Mutating a minibinder against an archaeal copper-binding protein

The target was a copper-binding protein from a Nitrososphaerota archaeon.

Target sequence: MLEESGFGFLQGPSNMLNTTNATATNNTLISKSVQINSADTKEGTDGKSVNIDLQIQPYPISKNVDSQFMITFLQPSTQTVQVHVDYDFAITKMNSEVFRASSKTGQPLLHTAEGIVKIPYKFEEPGQYSLQVSIMGINFIPIQTEQALFDLKIS

Starting binder sequence: MRRRRSPWDDLLEDALEEAIEALVPIYDGYTEDLQNELTGLSRDPESREIARELLQIIRRLVRLRREVRRRAR

A model of the two together, with the target as the first chain:
Amino acid sequence: MLEESGFGFLQGPSNMLNTTNATATNNTLISKSVQINSADTKEGTDGKSVNIDLQIQPYPISKNVDSQFMITFLQPSTQTVQVHVDYDFAITKMNSEVFRASSKTGQPLLHTAEGIVKIPYKFEEPGQYSLQVSIMGINFIPIQTEQALFDLKIS
Amino acid sequence: MRRRRSPWDDLLEDALEEAIEALVPIYDGYTEDLQNELTGLSRDPESREIARELLQIIRRLVRLRREVRRRAR
């Protein structure tokens, strides 16, 4: 994996190494997440096929309270709802996945005809969590999986 | 309306359009039932298998429709 080191300075100018020097691995490390600081947070997927509007009720979230995540998929250019999205939703704490919607339904992915989904969850422990919304299809056409990451604190 | 070079291509495209138009709302109905399982309400395990199969069928129909449309261009 290309790589290294922020990849790079130019040696070819100078670095050609090869595409580039630096380093492979680093792509996941440069993925950005968005800290959730209110009941409504927006973020585009890393492949830019949709923007995601994430609404949380209640906010702030306490442990052992029934919470709801409402996910709206938006077309980036028009900010209108994108219908027929194949998606998944996962929650991770400390690099351990504690919830995945597709696993809960026994399906490899979930589908929203309306482009809006409501996902209930109850956190059993306080702490920092990472939420992953991913998409892998639009209008029944598969795409390379894209994601948006959100950081959330539970009290 | 686009002109086609083969009457079979025209017939196939029309059939695919009808099939997709019929199956998508039915699949959407099954998908709503699966989403209720996120709340802990069980619907029907056989519906989960049907929904999985419908997704694959619709994807194949959509892919074939694109291929037929490409031939007409």

All structures and binding effects here were computed rather than measured, and may be mistaken.

The T39E variant's affinity was estimated to be far lower than that of the starting design. Binder T39, in helix 1, had only grazed target P120, and with glutamate there the binder could not be placed reliably. A longer, charged side chain may have been awkward beside the nonpolar proline ring.

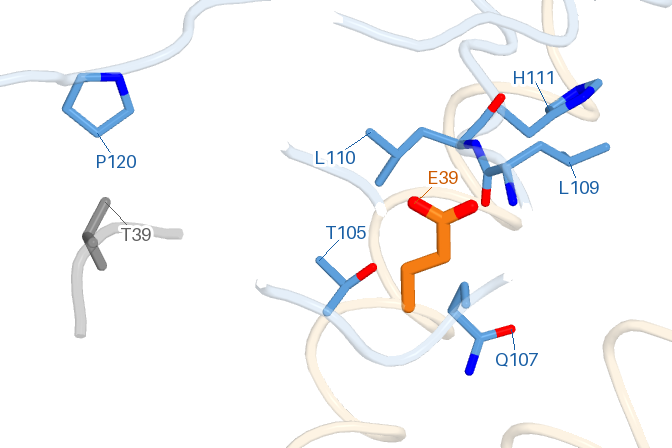
T39E overlaid on the earlier pose near target T105, L110 and P120, with the old side chain gray, the new one orange and target residues blue. The close-ups each come from a single predicted structure, whose polar contacts are dashed; a bond that most other predictions lack is treated as absent in the text.

For the binder carrying R48K, in helix 2, predicted association was on par with the starting design. Lysine kept arginine's backbone hydrogen bond to target Q107, and also rested against target T105 and hydrogen bonded to its backbone. Binder Q35 gained a hydrogen bond to target Y87. These additions brought no evident benefit, and the mutation was not kept.

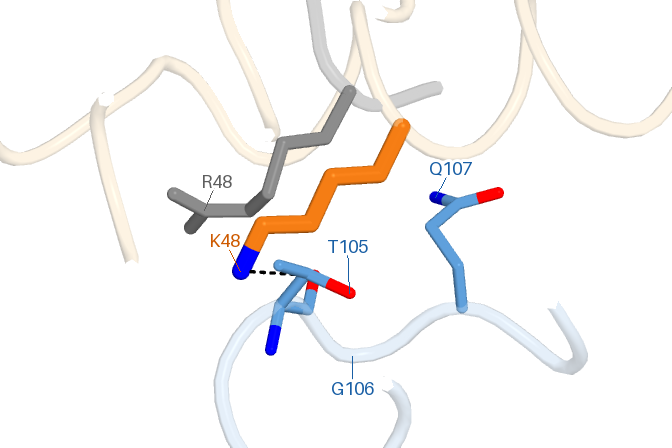
R48K beside target T105, G106 and Q107.

The D28F variant showed greatly reduced binding in the prediction. Binder D28, in helix 1, had lain against target A113, whereas the phenylalanine version found no dependable binding position. The bulky ring may have fitted poorly, or the carboxylate may have been missed.

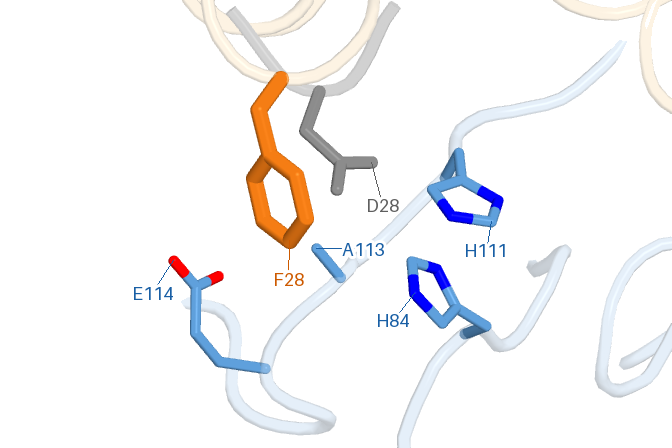
D28F overlaid on the earlier pose, with target H84, H111, A113 and E114.

With L38F, estimated affinity stayed close to that of the starting design. Binder L38, in helix 1, had nestled against A101, K104 and T105 on a target helix, while phenylalanine made no consistent contact. The contacts did not explain why that loss cost so little. Leucine was retained.

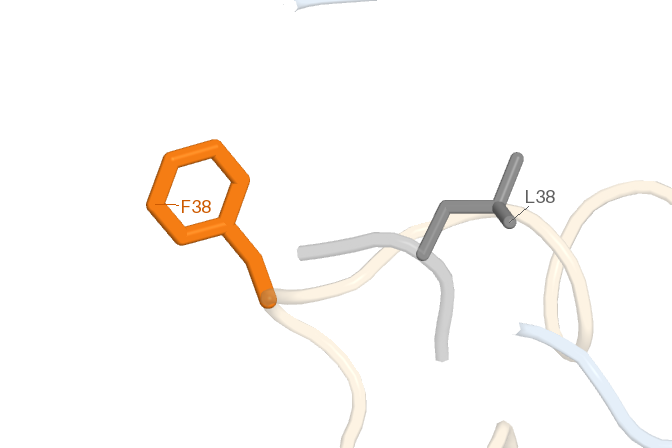
L38F, with the old binder overlaid on the new pose and no target residue near enough to draw.

For the binder carrying R59F, modelled association was strongly disfavored relative to the starting design. Binder R59, in helix 2, had formed a salt bridge with target D86 and leaned on target P142. Phenylalanine offered no charge to pair with the aspartate, which probably contributed to the lack of a well-defined complex.

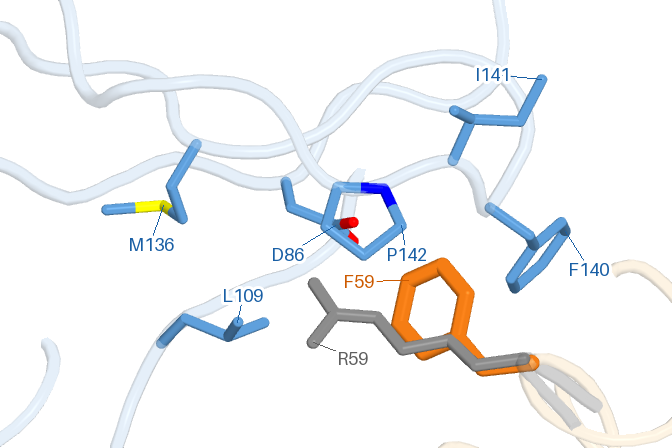
R59F overlaid on the earlier pose, near target D86, F140 and P142.

The R48E variant showed improved predicted binding and became the working design. Glutamate preserved the backbone hydrogen bond to target Q107 and added packing against target T105, while binder R52 settled onto target P108. Lysine had also reached T105 without benefit, so that contact alone was an unlikely cause. Reversing the charge may have eased repulsion near target K104, or helped position R52 one helical turn away.

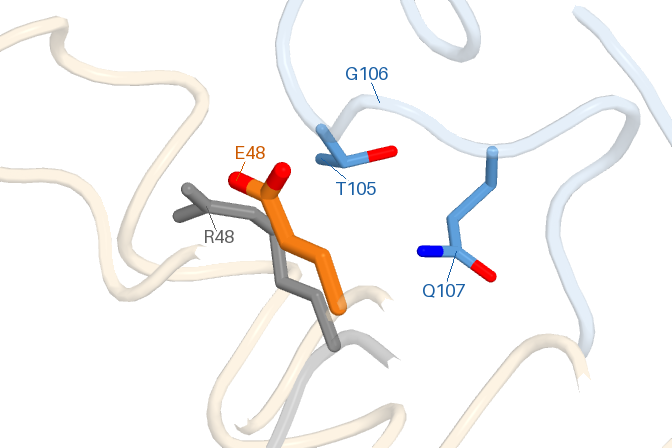
R48E beside target T105, G106 and Q107.

The R59Y variant's affinity was estimated to be far below that of the new working design. The binder no longer had a trustworthy placement in which to look for substitutes for arginine's contacts with target D86 and P142. Adding a hydroxyl to the ring apparently did not make up for the missing charge.

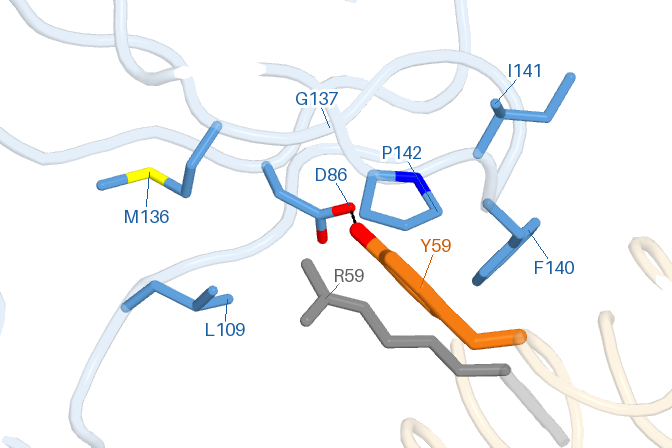
R59Y among target D86, M136, F140 and P142.

With D28S, computed association was strongly disfavored relative to the working design. Aspartate had touched target A113, and serine left the arrangement of the complex uncertain. Since a small polar residue had now failed along with a large aromatic one, loss of the carboxylate seemed a better explanation than crowding.

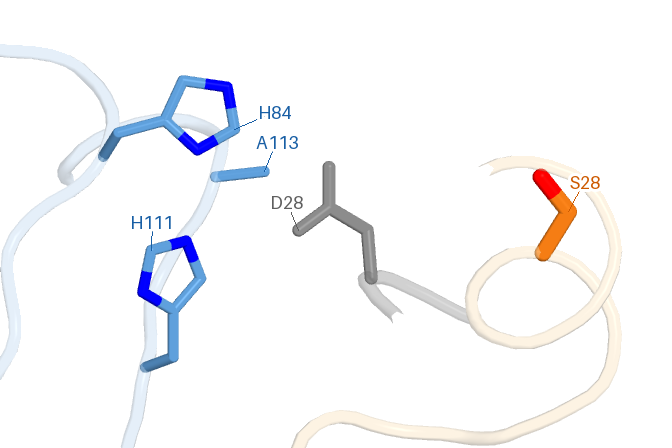
D28S overlaid on the earlier pose, with target H84, H111 and A113.

The Y27H variant showed much weaker predicted binding. Histidine, in helix 1, still met target H111 and F140, as tyrosine had. Farther away, however, binder L34 left target Q107, binder E48 left target T105, and binder R52 lost a hydrogen bond to the backbone of target G106. The larger tyrosine ring may have helped seat the whole binder.

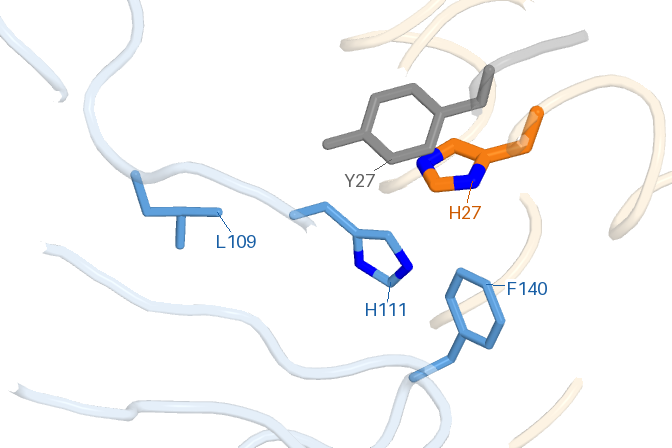
Y27H with target L109, H111 and F140.

The R59K variant's estimated affinity was far lower than the working design's. Lysine kept the salt bridge to target D86 but lay against target F140 instead of P142. Binder V62 picked up target I141, and binder E48 lost target T105. Positive charge alone was apparently insufficient, suggesting that arginine's reach and flat guanidinium group mattered too.

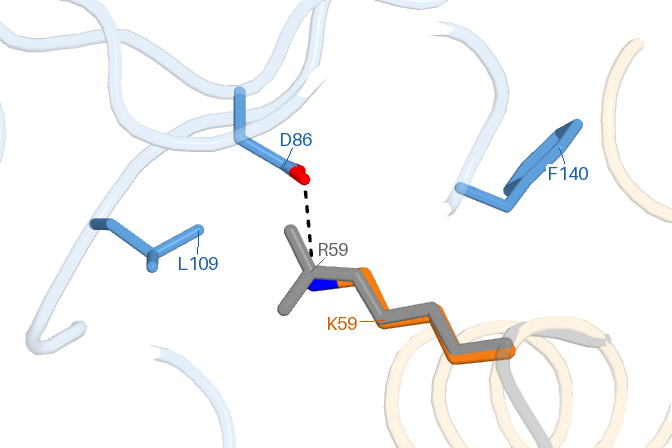
R59K with target D86, L109 and F140, the old binder overlaid on the new pose.

For the binder carrying R52S, predicted association was disfavored relative to the working design. From helix 2, arginine had hydrogen bonded to the backbone of target G106 and rested on target P108. Serine merely brushed target Q107 and was presumably too short to hold this loop.

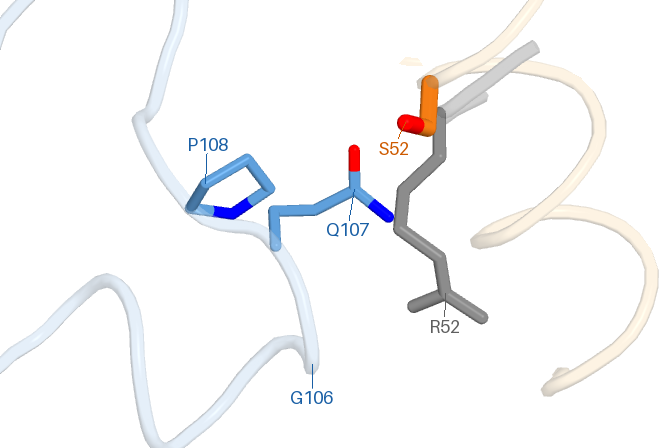
R52S beside target G106, Q107 and P108.

The L38F variant, now made with E48 present, showed sharply reduced binding in the model. Leucine had contacted target A101, T105 and P120. Phenylalanine kept these and added target L110 and I119, while binder Q35 gained a hydrogen bond to the backbone of target H111. The extra contacts did not account for the decline, and a mutation tolerated in the starting design proved costly in this one.

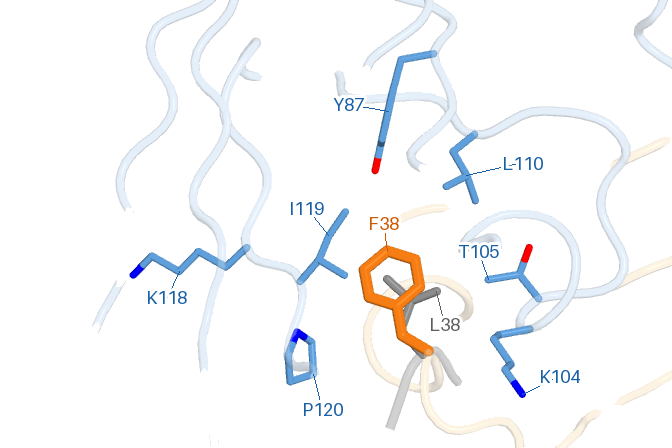
L38F near target T105, L110, I119 and P120, the old binder overlaid on the new pose.

The Q56P variant's affinity was estimated to be higher than that of the working design, and the mutation was carried forward alongside R48E. Neither glutamine nor proline at this helix 2 position made lasting contact with the target, but binder D28 gained a hydrogen bond to target H111. Proline lacks a backbone amide hydrogen and often bends or breaks a helix, so it may have altered how the helices met the target, although the contacts could not establish that.

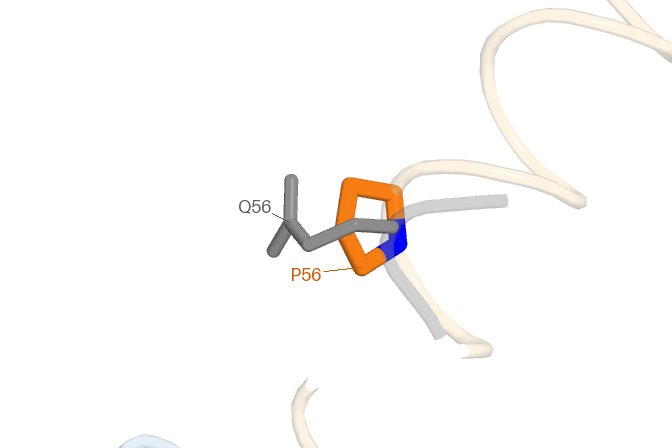
Q56P, with no target residue near enough to draw.

For the binder carrying L34V, modelled association was less favorable than for the R48E/Q56P working design. Valine, in helix 1, kept leucine's contact with target Q107 and added target T105. However, binder D28 lost its hydrogen bond to target H111, and binder L38 and E48 came away from target P120 and T105, respectively. The shorter, beta-branched residue may have shifted the helix at the expense of those contacts.

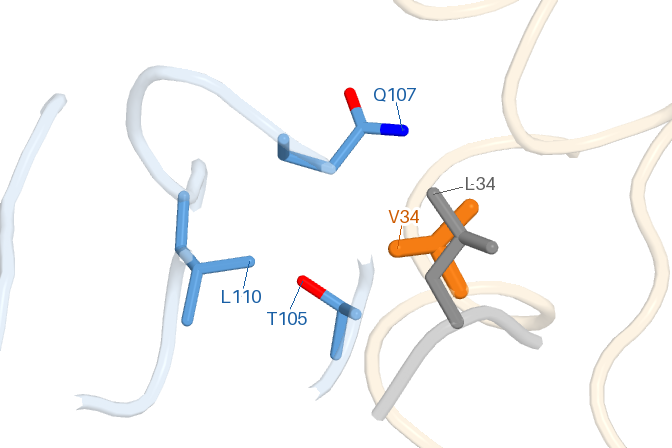
L34V with target T105, Q107 and L110.

The R59Y variant, retried with P56 present, again showed greatly reduced predicted binding. Arginine had by now combined its salt bridge to target D86 with a hydrogen bond to the target M136 backbone and packing on F140 and P142. Tyrosine hydrogen bonded to D86 and spread across target L10, F140, I141 and P142. Binder L34 gained target T105, while binder R52 lost target P108. Broader packing seemed a poor exchange for the ion pair and backbone bond.

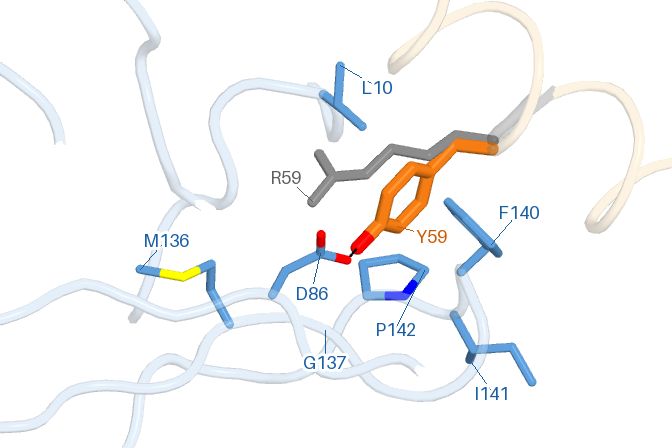
R59Y near target L10, D86, M136, F140 and P142, the old binder overlaid on the new pose.

When T39E was repeated, estimated affinity was lower than that of the working design. Glutamate packed against target P120, which threonine had only skimmed, and binder L34 gained target T105. Binder Q35 switched its hydrogen bond from target Y87 to the backbone of target K118, while binder D28 and T31 lost their interactions with target H111. Accommodating glutamate appeared to disturb helix 1 over several turns.

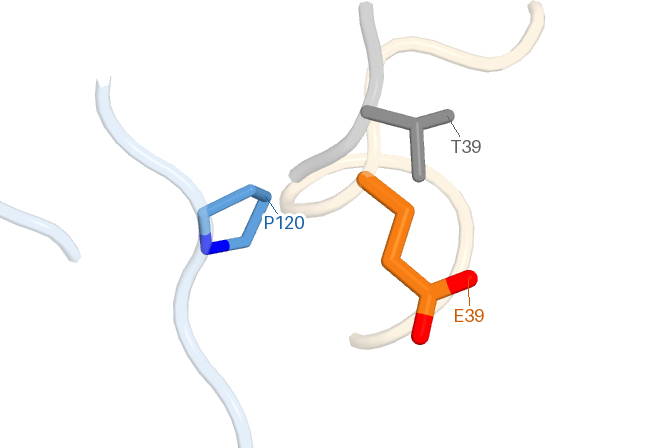
T39E beside target P120, the old binder overlaid on the new pose.

With Y27H added to R48E/Q56P, computed association was strongly disfavored relative to the working design. Tyrosine had lain against target H111 and F140, and this time histidine yielded no convincing docked arrangement. Both attempts suggested that a smaller, more polar ring served this aromatic patch poorly.

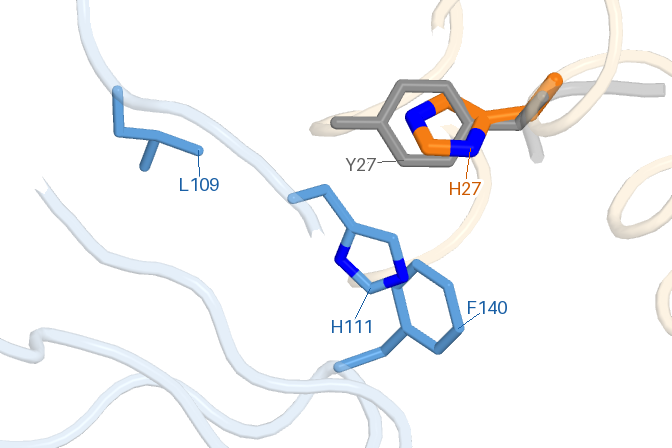
Y27H overlaid on the earlier pose, with target L109, H111 and F140.

The Q35N variant showed reduced binding in the prediction. Asparagine, in helix 1, kept glutamine's hydrogen bond to target Y87 and added one to the backbone of target H111, while contact with target P120 passed from binder L38 to T39. Making those bonds with a shorter side chain may have drawn the helix into a less favorable position.

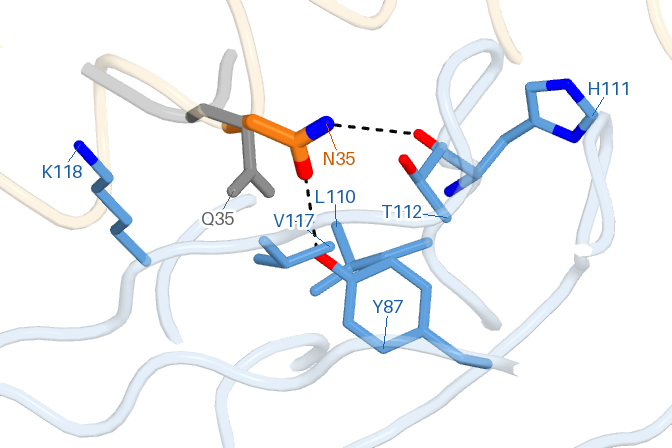
Q35N near target Y87, L110, H111 and K118.

The best design overall was R48E/Q56P, which was predicted to bind far better than the starting design, with a confidently modelled interface.

Final binder sequence: MRRRRSPWDDLLEDALEEAIEALVPIYDGYTEDLQNELTGLSRDPESEEIARELLPIIRRLVRLRREVRRRAR

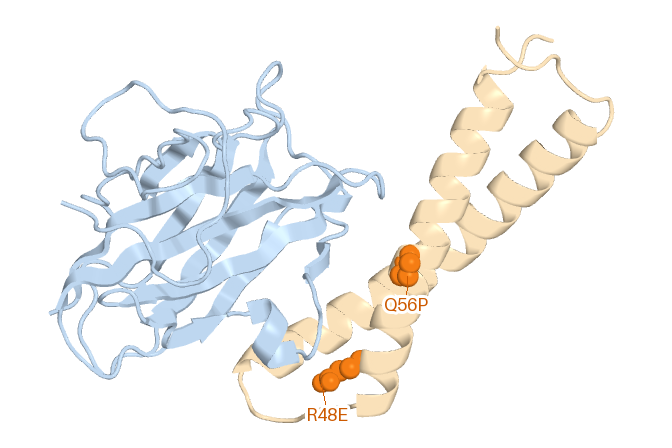
The final complex, with the target pale blue, the binder pale orange and the R48E and Q56P side chains as orange spheres.

Taken together, the predictions favored a binder that surrounded target F140 with nonpolar and aromatic side chains, here V24, Y27, L55, I58 and V62, with tyrosine strongly preferred to histidine at 27. Beside that patch they favored arginine at binder position 59, pairing with target D86 and reaching the target M136 backbone. Lysine, phenylalanine and tyrosine were all poor substitutes.

Along binder helix 1, they favored aspartate at 28 by target H111 and A113, leucine at 34 against target Q107, glutamine at 35 for target Y87, and leucine at 38 against the target helix. Facing target T105 to P108, they preferred glutamate to a basic residue at binder position 48, and a long hydrogen bond donor, arginine, at 52. Proline was favored at 56, probably through an indirect effect particular to this scaffold. They argued against shortening the side chains at 34, 35 or 52, removing the acid at 28, and placing phenylalanine at 38 or glutamate at 39, even where the mutation added contacts of its own.